Interviewer: The target is a putative translation initiation factor 1 (eIF-1/SUI1) from Pseudomonadota: MCKQAAAPSGDGVARVRRETKGRKGKGVTTIAGLALEPLALAQLGKALKAQCGSGGTVKDGVIEIQGDHVEKVMTHLKQQGFSVKKSGG

The starting antibody Fv, numbered sequentially along each chain, is: VH: QVQLVESGGGVVRPGRSLRLSCAASGFTFKNANMNWVRQAPGKGLEWVAYIDNDGDEKYYRDSVKGRFTISRDDSKNTLYLQMNSLRTEDTAVYYCARLNGIGVTSSSGSNENYVWGLGTTVTVSS VL: DIVMTQSPLSLSVTPGEPASISCRSSQSLVNAYGLNPVDWYLQKPGHSPQLLIYLASNRASGVPDRFSGSGSGTEYTLKISRVEAEDVGVYYCMQRIQKPYTFGQGTKLEIK

In silico complex, binder last:
Amino acid sequence: MCKQAAAPSGDGVARVRRETKGRKGKGVTTIAGLALEPLALAQLGKALKAQCGSGGTVKDGVIEIQGDHVEKVMTHLKQQGFSVKKSGG
Amino acid sequence: QVQLVESGGGVVRPGRSLRLSCAASGFTFKNANMNWVRQAPGKGLEWVAYIDNDGDEKYYRDSVKGRFTISRDDSKNTLYLQMNSLRTEDTAVYYCARLNGIGVTSSSGSNENYVWGLGTTVTVSS
Amino acid sequence: DIVMTQSPLSLSVTPGEPASISCRSSQSLVNAYGLNPVDWYLQKPGHSPQLLIYLASNRASGVPDRFSGSGSGTEYTLKISRVEAEDVGVYYCMQRIQKPYTFGQGTKLEIK
Repeated sequence: MCKQAAAPSGDGVARVRRETKGRKGKGVTTIAGLALEPLALAQLGKALKAQCGSGGTVKDGVIEIQGDHVEKVMTHLKQQGFSVKKSGG
Repeated sequence: QVQLVESGGGVVRPGRSLRLSCAASGFTFKNANMNWVRQAPGKGLEWVAYIDNDGDEKYYRDSVKGRFTISRDDSKNTLYLQMNSLRTEDTAVYYCARLNGIGVTSSSGSNENYVWGLGTTVTVSS
Repeated sequence: DIVMTQSPLSLSVTPGEPASISCRSSQSLVNAYGLNPVDWYLQKPGHSPQLLIYLASNRASGVPDRFSGSGSGTEYTLKISRVEAEDVGVYYCMQRIQKPYTFGQGTKLEIK
């Protein structure tokens, strides 16, 4: 019935994917699988948006960055010490 | 249960080679960034090498670069350290370690994400 | 390379008394999202290191709450509110903000 706001869930591997289904123009780049507290996830989202020069959102534990930034996001996350996988295609 | 077990240590003369293995269990090895850390007798901890979860990024401390190679075989859940041109200053206990990244801040996950092996001893002496 | 300097290098503590160990780094250890990738380990005699504190202030699973970590920037502190006999060993801070990862020199804690 009533669900508590989710504690972070995921195995901590950043899964980076390009998503284009149902979108016009450029797709989005998504980052899922992190188990960060909401503040840390928001700060990471902010940093990635700045790195990519793009807008985006953080919702339900997933970071979305407008545009195709898979390689840039993966490089940044690897440099910061995350476990990173490219998913989907 | 979460475990890392090293093997392959021994006594060798300078200039020779050894290959260390580290068998992982109790966590999804293919998701883990892995490290080797060593400790010379009576000394502190010294990081040696790092390999990321997909094997794309490898880093070494300067004193072993060009002589040591870190690698992984995810099908066997095993981390390796090939040590060539061994020197007496390489004498140490070698630990295999998962020193987790920043992808998990929850306290409930820490024992899977920070794991040390029991160590294997490498002695390089003339 | 980032130098981690621990102080003191040796402690002798009466059981029940507090202890404090500091770790100073040669450059800031705060990453781009405000996290502090600084960990504290205890190595008990004859054992491999065990994690006490991760990301500067988070207690590892199973670590008693008498252990606490704090700090930001270049200064980090491990505190033990009441030292017990089982706390004997060598304490290390470690940074993992950049390669090469580096440890402090270690602080040996003994019971008086």

Designer: Every structure and outcome here comes from prediction, not measurement.

Interviewer: The first step is heavy-chain A32->L, in CDR-H1, where the alanine just grazes target S83. What happens?

Designer: It is predicted to be severely damaging. The variant has no reliable pose on the target, so its contacts can't be read. Leucine may be too bulky for this spot. The starting design remains the incumbent, the one each mutation is built on and compared with.

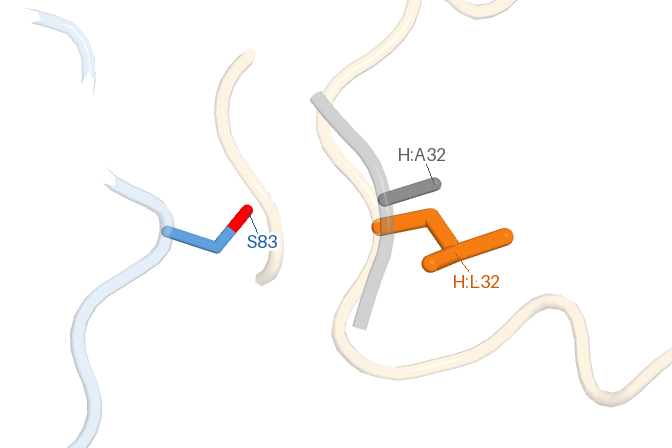
Heavy-chain A32->L, overlaid on the earlier pose near target S83, with the old side chain gray, the new one orange and target residues blue. Each close-up shows one of several predicted models, with close polar atoms joined by dashes; a bond that most other predictions lack is treated as absent in the text.

Interviewer: Heavy-chain E57, in CDR-H2, lightly touches target K78. How does E57->L fare?

Designer: The mutation is predicted to be advantageous and is carried forward. Leucine rests against K78. Lysine has a long hydrocarbon stem beneath its charge, which probably suits a nonpolar neighbour.

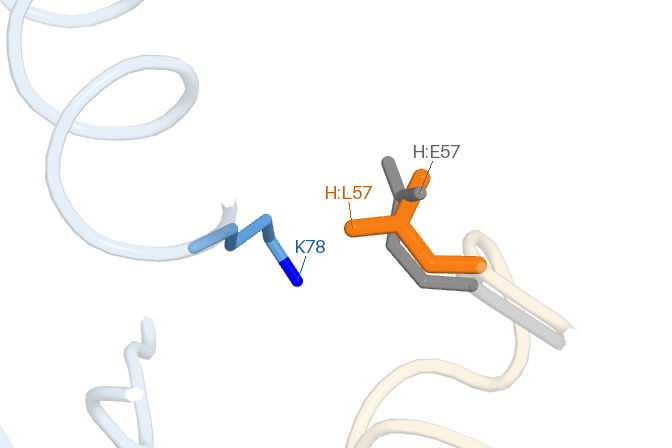
Heavy-chain E57->L beside target K78.

Interviewer: What about heavy-chain N31->P? The asparagine lies against target V13 and hydrogen-bonds to D11, K85 and, through its backbone, S83.

Designer: That is predicted to be damaging. Proline keeps only the V13 contact. Elsewhere, heavy-chain T105 loses its bond to target E37 and light-chain Y33 leaves target A47, although heavy-chain K30 no longer crowds the like charge of target K85. Proline's rigid, nonpolar ring probably can't support the same hydrogen bonding.

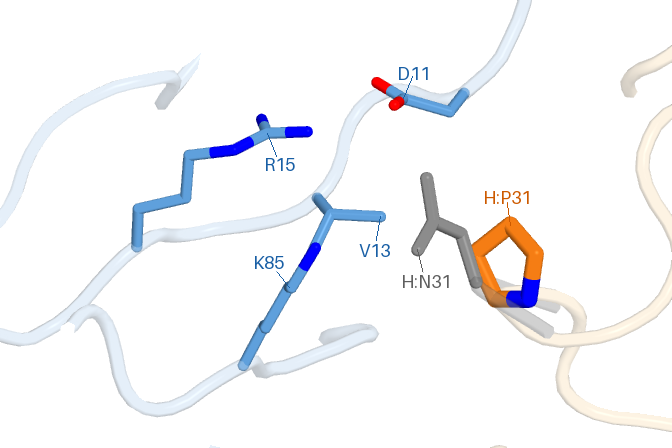
Heavy-chain N31->P with target D11, V13, R15 and K85.

Interviewer: Heavy-chain D52 forms a salt bridge with target K78. What does D52->N do?

Designer: It is predicted to be advantageous, and joins E57->L in the incumbent. The asparagine only brushes K78. Heavy-chain D54 and D56 already pair with that lysine, so removing a neighbouring negative charge may ease repulsion within the loop.

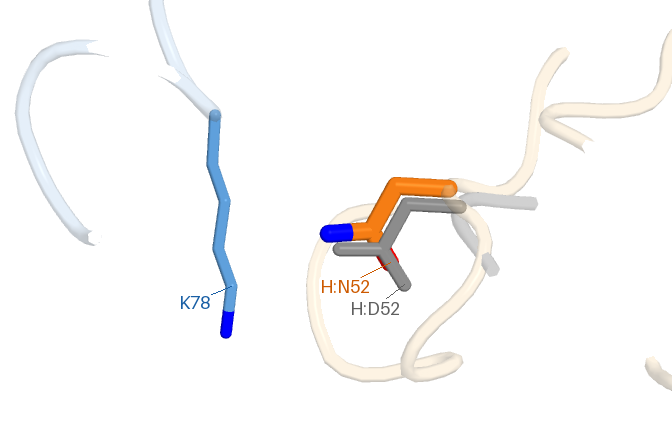
Heavy-chain D52->N near target K78.

Interviewer: Light-chain A32, in CDR-L1, has no consistent contact with the target. And with A32->L?

Designer: The prediction is that it's tolerated, with no real change, so the incumbent stands. Leucine just reaches target H76, apparently too lightly to matter.

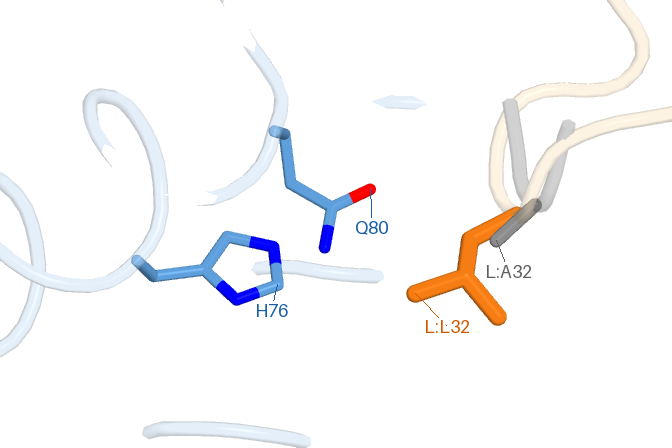
Light-chain A32->L with target H76 and Q80.

Interviewer: Next is heavy-chain N31->Q. In this incumbent, the asparagine sits against target V13 and bonds through its backbone to S83.

Designer: Glutamine is predicted to be damaging. It keeps both interactions, so the contacts don't explain the result. Perhaps the longer side chain fits less comfortably than asparagine's.

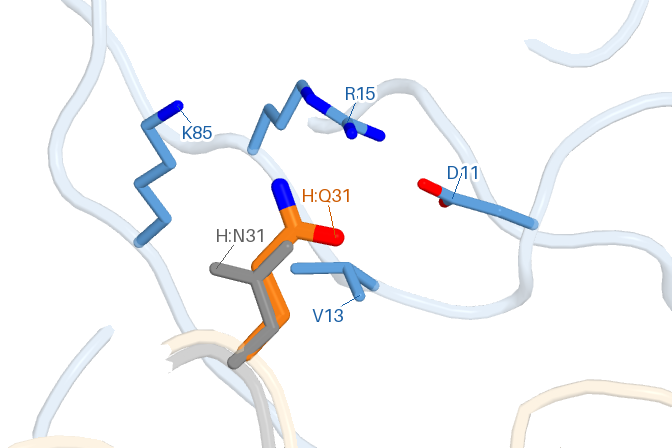
Heavy-chain N31->Q with target D11, V13, R15 and K85.

Interviewer: In CDR-H3, heavy-chain T105 pairs backbone to backbone with target A35, and its side chain bonds to the backbone of A35 and E37. How does T105->F turn out?

Designer: It comes out as damaging in the prediction. The ring lies against target L36, A40, L44 and F82, but the threonine's bonds are gone. Heavy-chain G103 also loses its bond to target A35, and heavy-chain D54 its salt bridge to target K78, while heavy-chain N31 gains a bond to target D11. The added packing seems a poor trade for the backbone pairing.

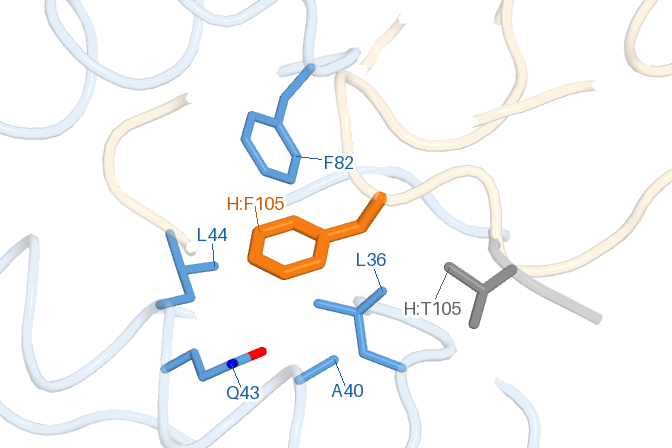
Heavy-chain T105->F, with the old binder overlaid on the new pose, near target L36, A40, Q43, L44 and F82.

Interviewer: Heavy-chain N53 leans on target S83 and hydrogen-bonds to the backbone of V84. What comes of N53->Y?

Designer: This step is predicted to be very damaging. Tyrosine keeps those interactions and adds packing against target K78 and V84, yet heavy-chain G103 and T105 lose their bonds to target A35. The large ring may shift the target enough to pull it away from CDR-H3.

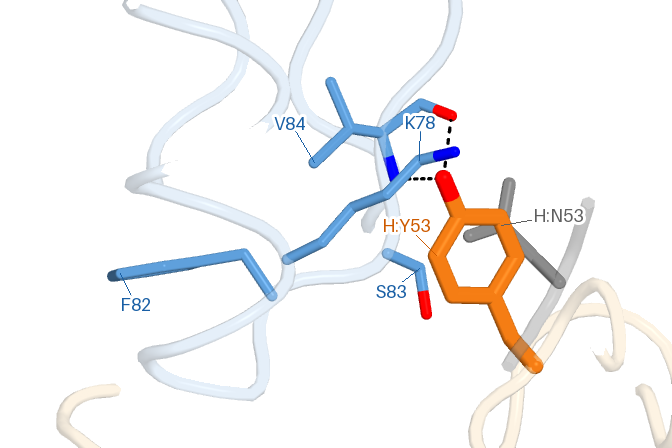
Heavy-chain N53->Y among target K78, F82, S83 and V84.

Interviewer: And heavy-chain K30->S, where the lysine makes no lasting target contact?

Designer: Serine is predicted to be advantageous, so the incumbent now carries heavy-chain K30->S + D52->N + E57->L. The serine hydrogen-bonds to target K85. A small, neutral hydroxyl is plausibly a better neighbour for that lysine than another positive charge.

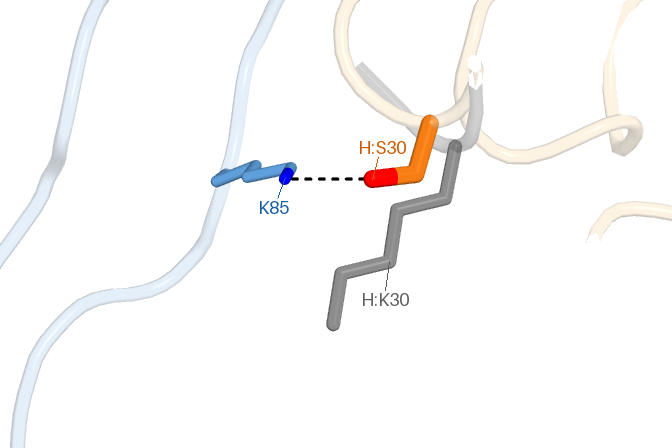
Heavy-chain K30->S beside target K85.

Interviewer: How does heavy-chain T105->F do on this incumbent? Here the threonine bonds to the backbone of target A35 and E37.

Designer: Again it is predicted to be damaging. This time phenylalanine finds no stable contact. Heavy-chain N100 loses its bond to target S83, heavy-chain V104 leaves target A35, and light-chain Y33 leaves target A47. Both results suggest that threonine holds CDR-H3 against the target's loop.

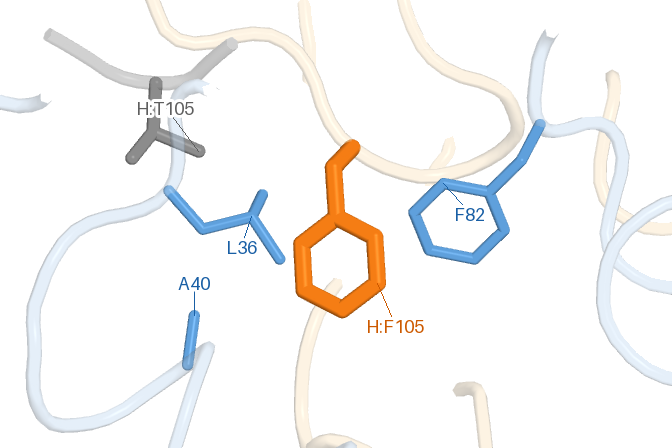
Heavy-chain T105->F, with the old binder overlaid on the new pose, near target L36, A40 and F82.

Interviewer: Heavy-chain D54 lies against target K78 and forms a salt bridge with it. What about D54->P?

Designer: The predicted effect is damaging. Proline only skims K78. Losing the charge pair and the packing is the likely cost, though proline may also distort the loop.

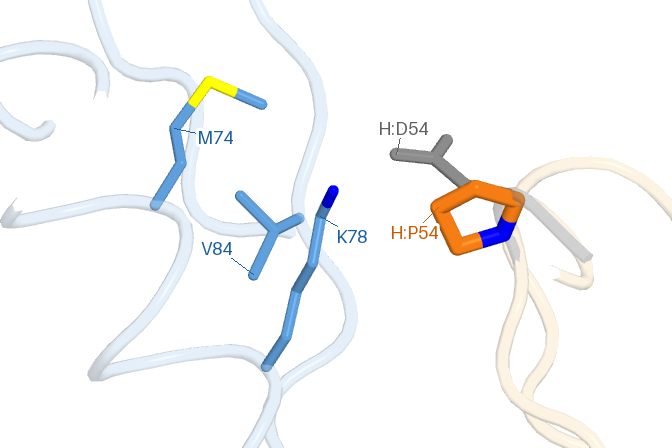
Heavy-chain D54->P with target M74, K78 and V84.

Interviewer: Heavy-chain A32 still makes glancing contact with target S83. What happens with A32->S?

Designer: It is predicted to be tolerated, about level with the incumbent, and isn't kept. Serine touches S83 just as lightly, while heavy-chain N33 now settles against that residue. Taken with the leucine result, this suggests that size matters more here than polarity.

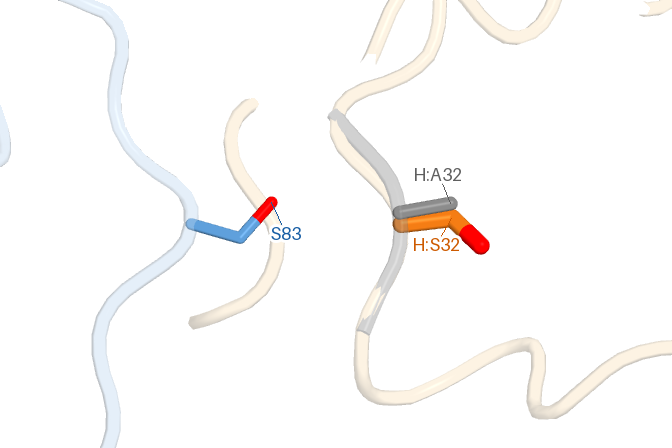
Heavy-chain A32->S near target S83.

Interviewer: Heavy-chain S106 brushes target P8 and A35. How does S106->N compare?

Designer: Asparagine is predicted to be tolerated, making essentially no difference, so serine stays. Only a faint contact with A35 remains. The position probably contributes little with either residue.

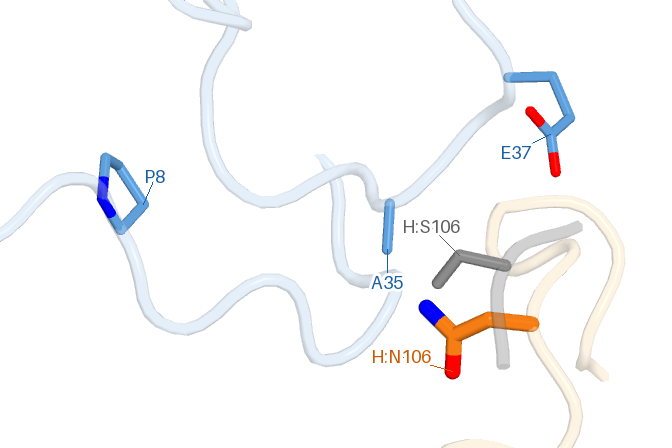
Heavy-chain S106->N with target P8, A35 and E37.

Interviewer: Heavy-chain N33 hydrogen-bonds to the backbone of target G81 and F82. What does N33->G do?

Designer: That mutation is predicted to be damaging. Glycine has no side chain to make those bonds and merely grazes target S83. The missing amide probably explains it, perhaps along with a floppier loop.

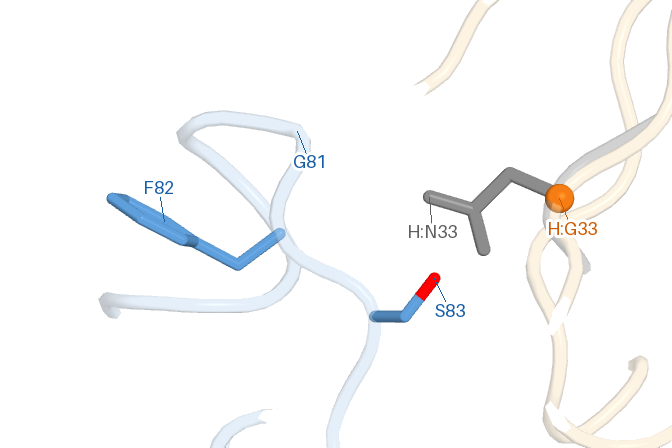
Heavy-chain N33->G with target G81, F82 and S83.

Interviewer: Light-chain A32 now sits just within reach of target A47. What about A32->V?

Designer: Valine is predicted to be tolerated, with no clear gain or loss, and the incumbent is unchanged. It makes marginal contact with target Q80. Like leucine, it seems to sit at the rim of the interface.

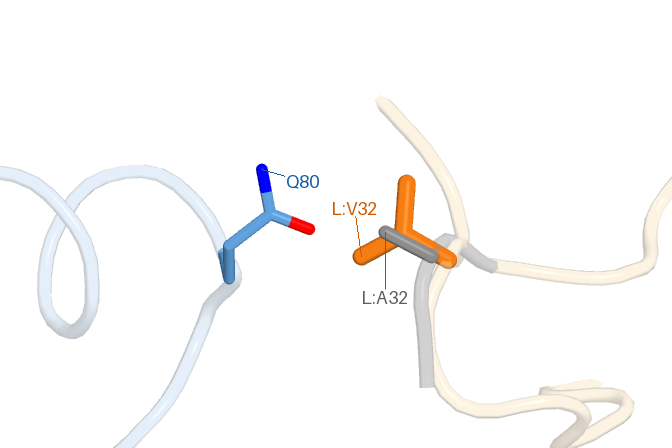
Light-chain A32->V near target Q80.

Interviewer: Which design is best overall?

Designer: The one with heavy-chain K30->S + D52->N + E57->L. It is predicted to be far better than the start, and its interface is modelled with confidence.

Its sequence is: VH: QVQLVESGGGVVRPGRSLRLSCAASGFTFSNANMNWVRQAPGKGLEWVAYINNDGDLKYYRDSVKGRFTISRDDSKNTLYLQMNSLRTEDTAVYYCARLNGIGVTSSSGSNENYVWGLGTTVTVSS VL: DIVMTQSPLSLSVTPGEPASISCRSSQSLVNAYGLNPVDWYLQKPGHSPQLLIYLASNRASGVPDRFSGSGSGTEYTLKISRVEAEDVGVYYCMQRIQKPYTFGQGTKLEIK

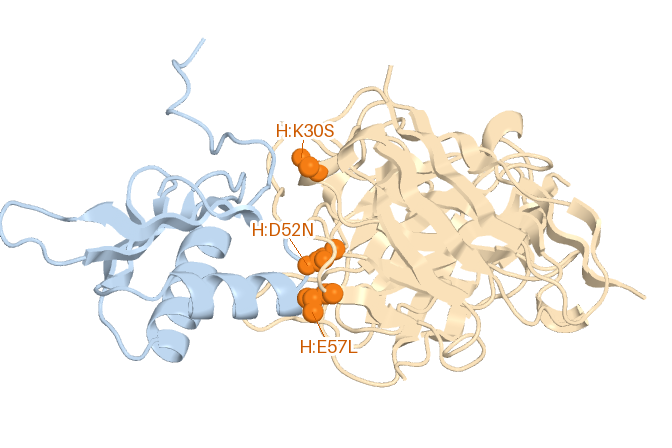
The whole final complex, with the target pale blue, the binder pale orange and the side chains that differ from the start as orange spheres.

Interviewer: So what does this target want from a binder?

Designer: Along target G81 to K85, the predictions favor compact hydrogen-bonding side chains: heavy-chain S30, N31, N33 and N53, with a small residue at position 32. Around target K78, they favor a mix of charge and nonpolar packing, with heavy-chain D54 and D56 forming salt bridges, a neutral N52, and L57 against the lysine.

The target's A35 to E37 loop is held through its backbone by heavy-chain G103 and T105. Hydrophobic contact comes from heavy-chain I102 on target F82, heavy-chain V104 on target A35, and light-chain Y33 on the patch around target L44 and F82, though no step varies those three residues. Light-chain A32 and heavy-chain S106 accept the replacements tried, without benefit.

On the heavy chain, the predictions argue against bulk at 32, aromatic rings at 53 or 105, proline at 31 or 54, glutamine at 31, glycine at 33 and lysine at 30. Above all, they favor keeping the hydrogen bonds to the target's backbone over adding packing at their expense.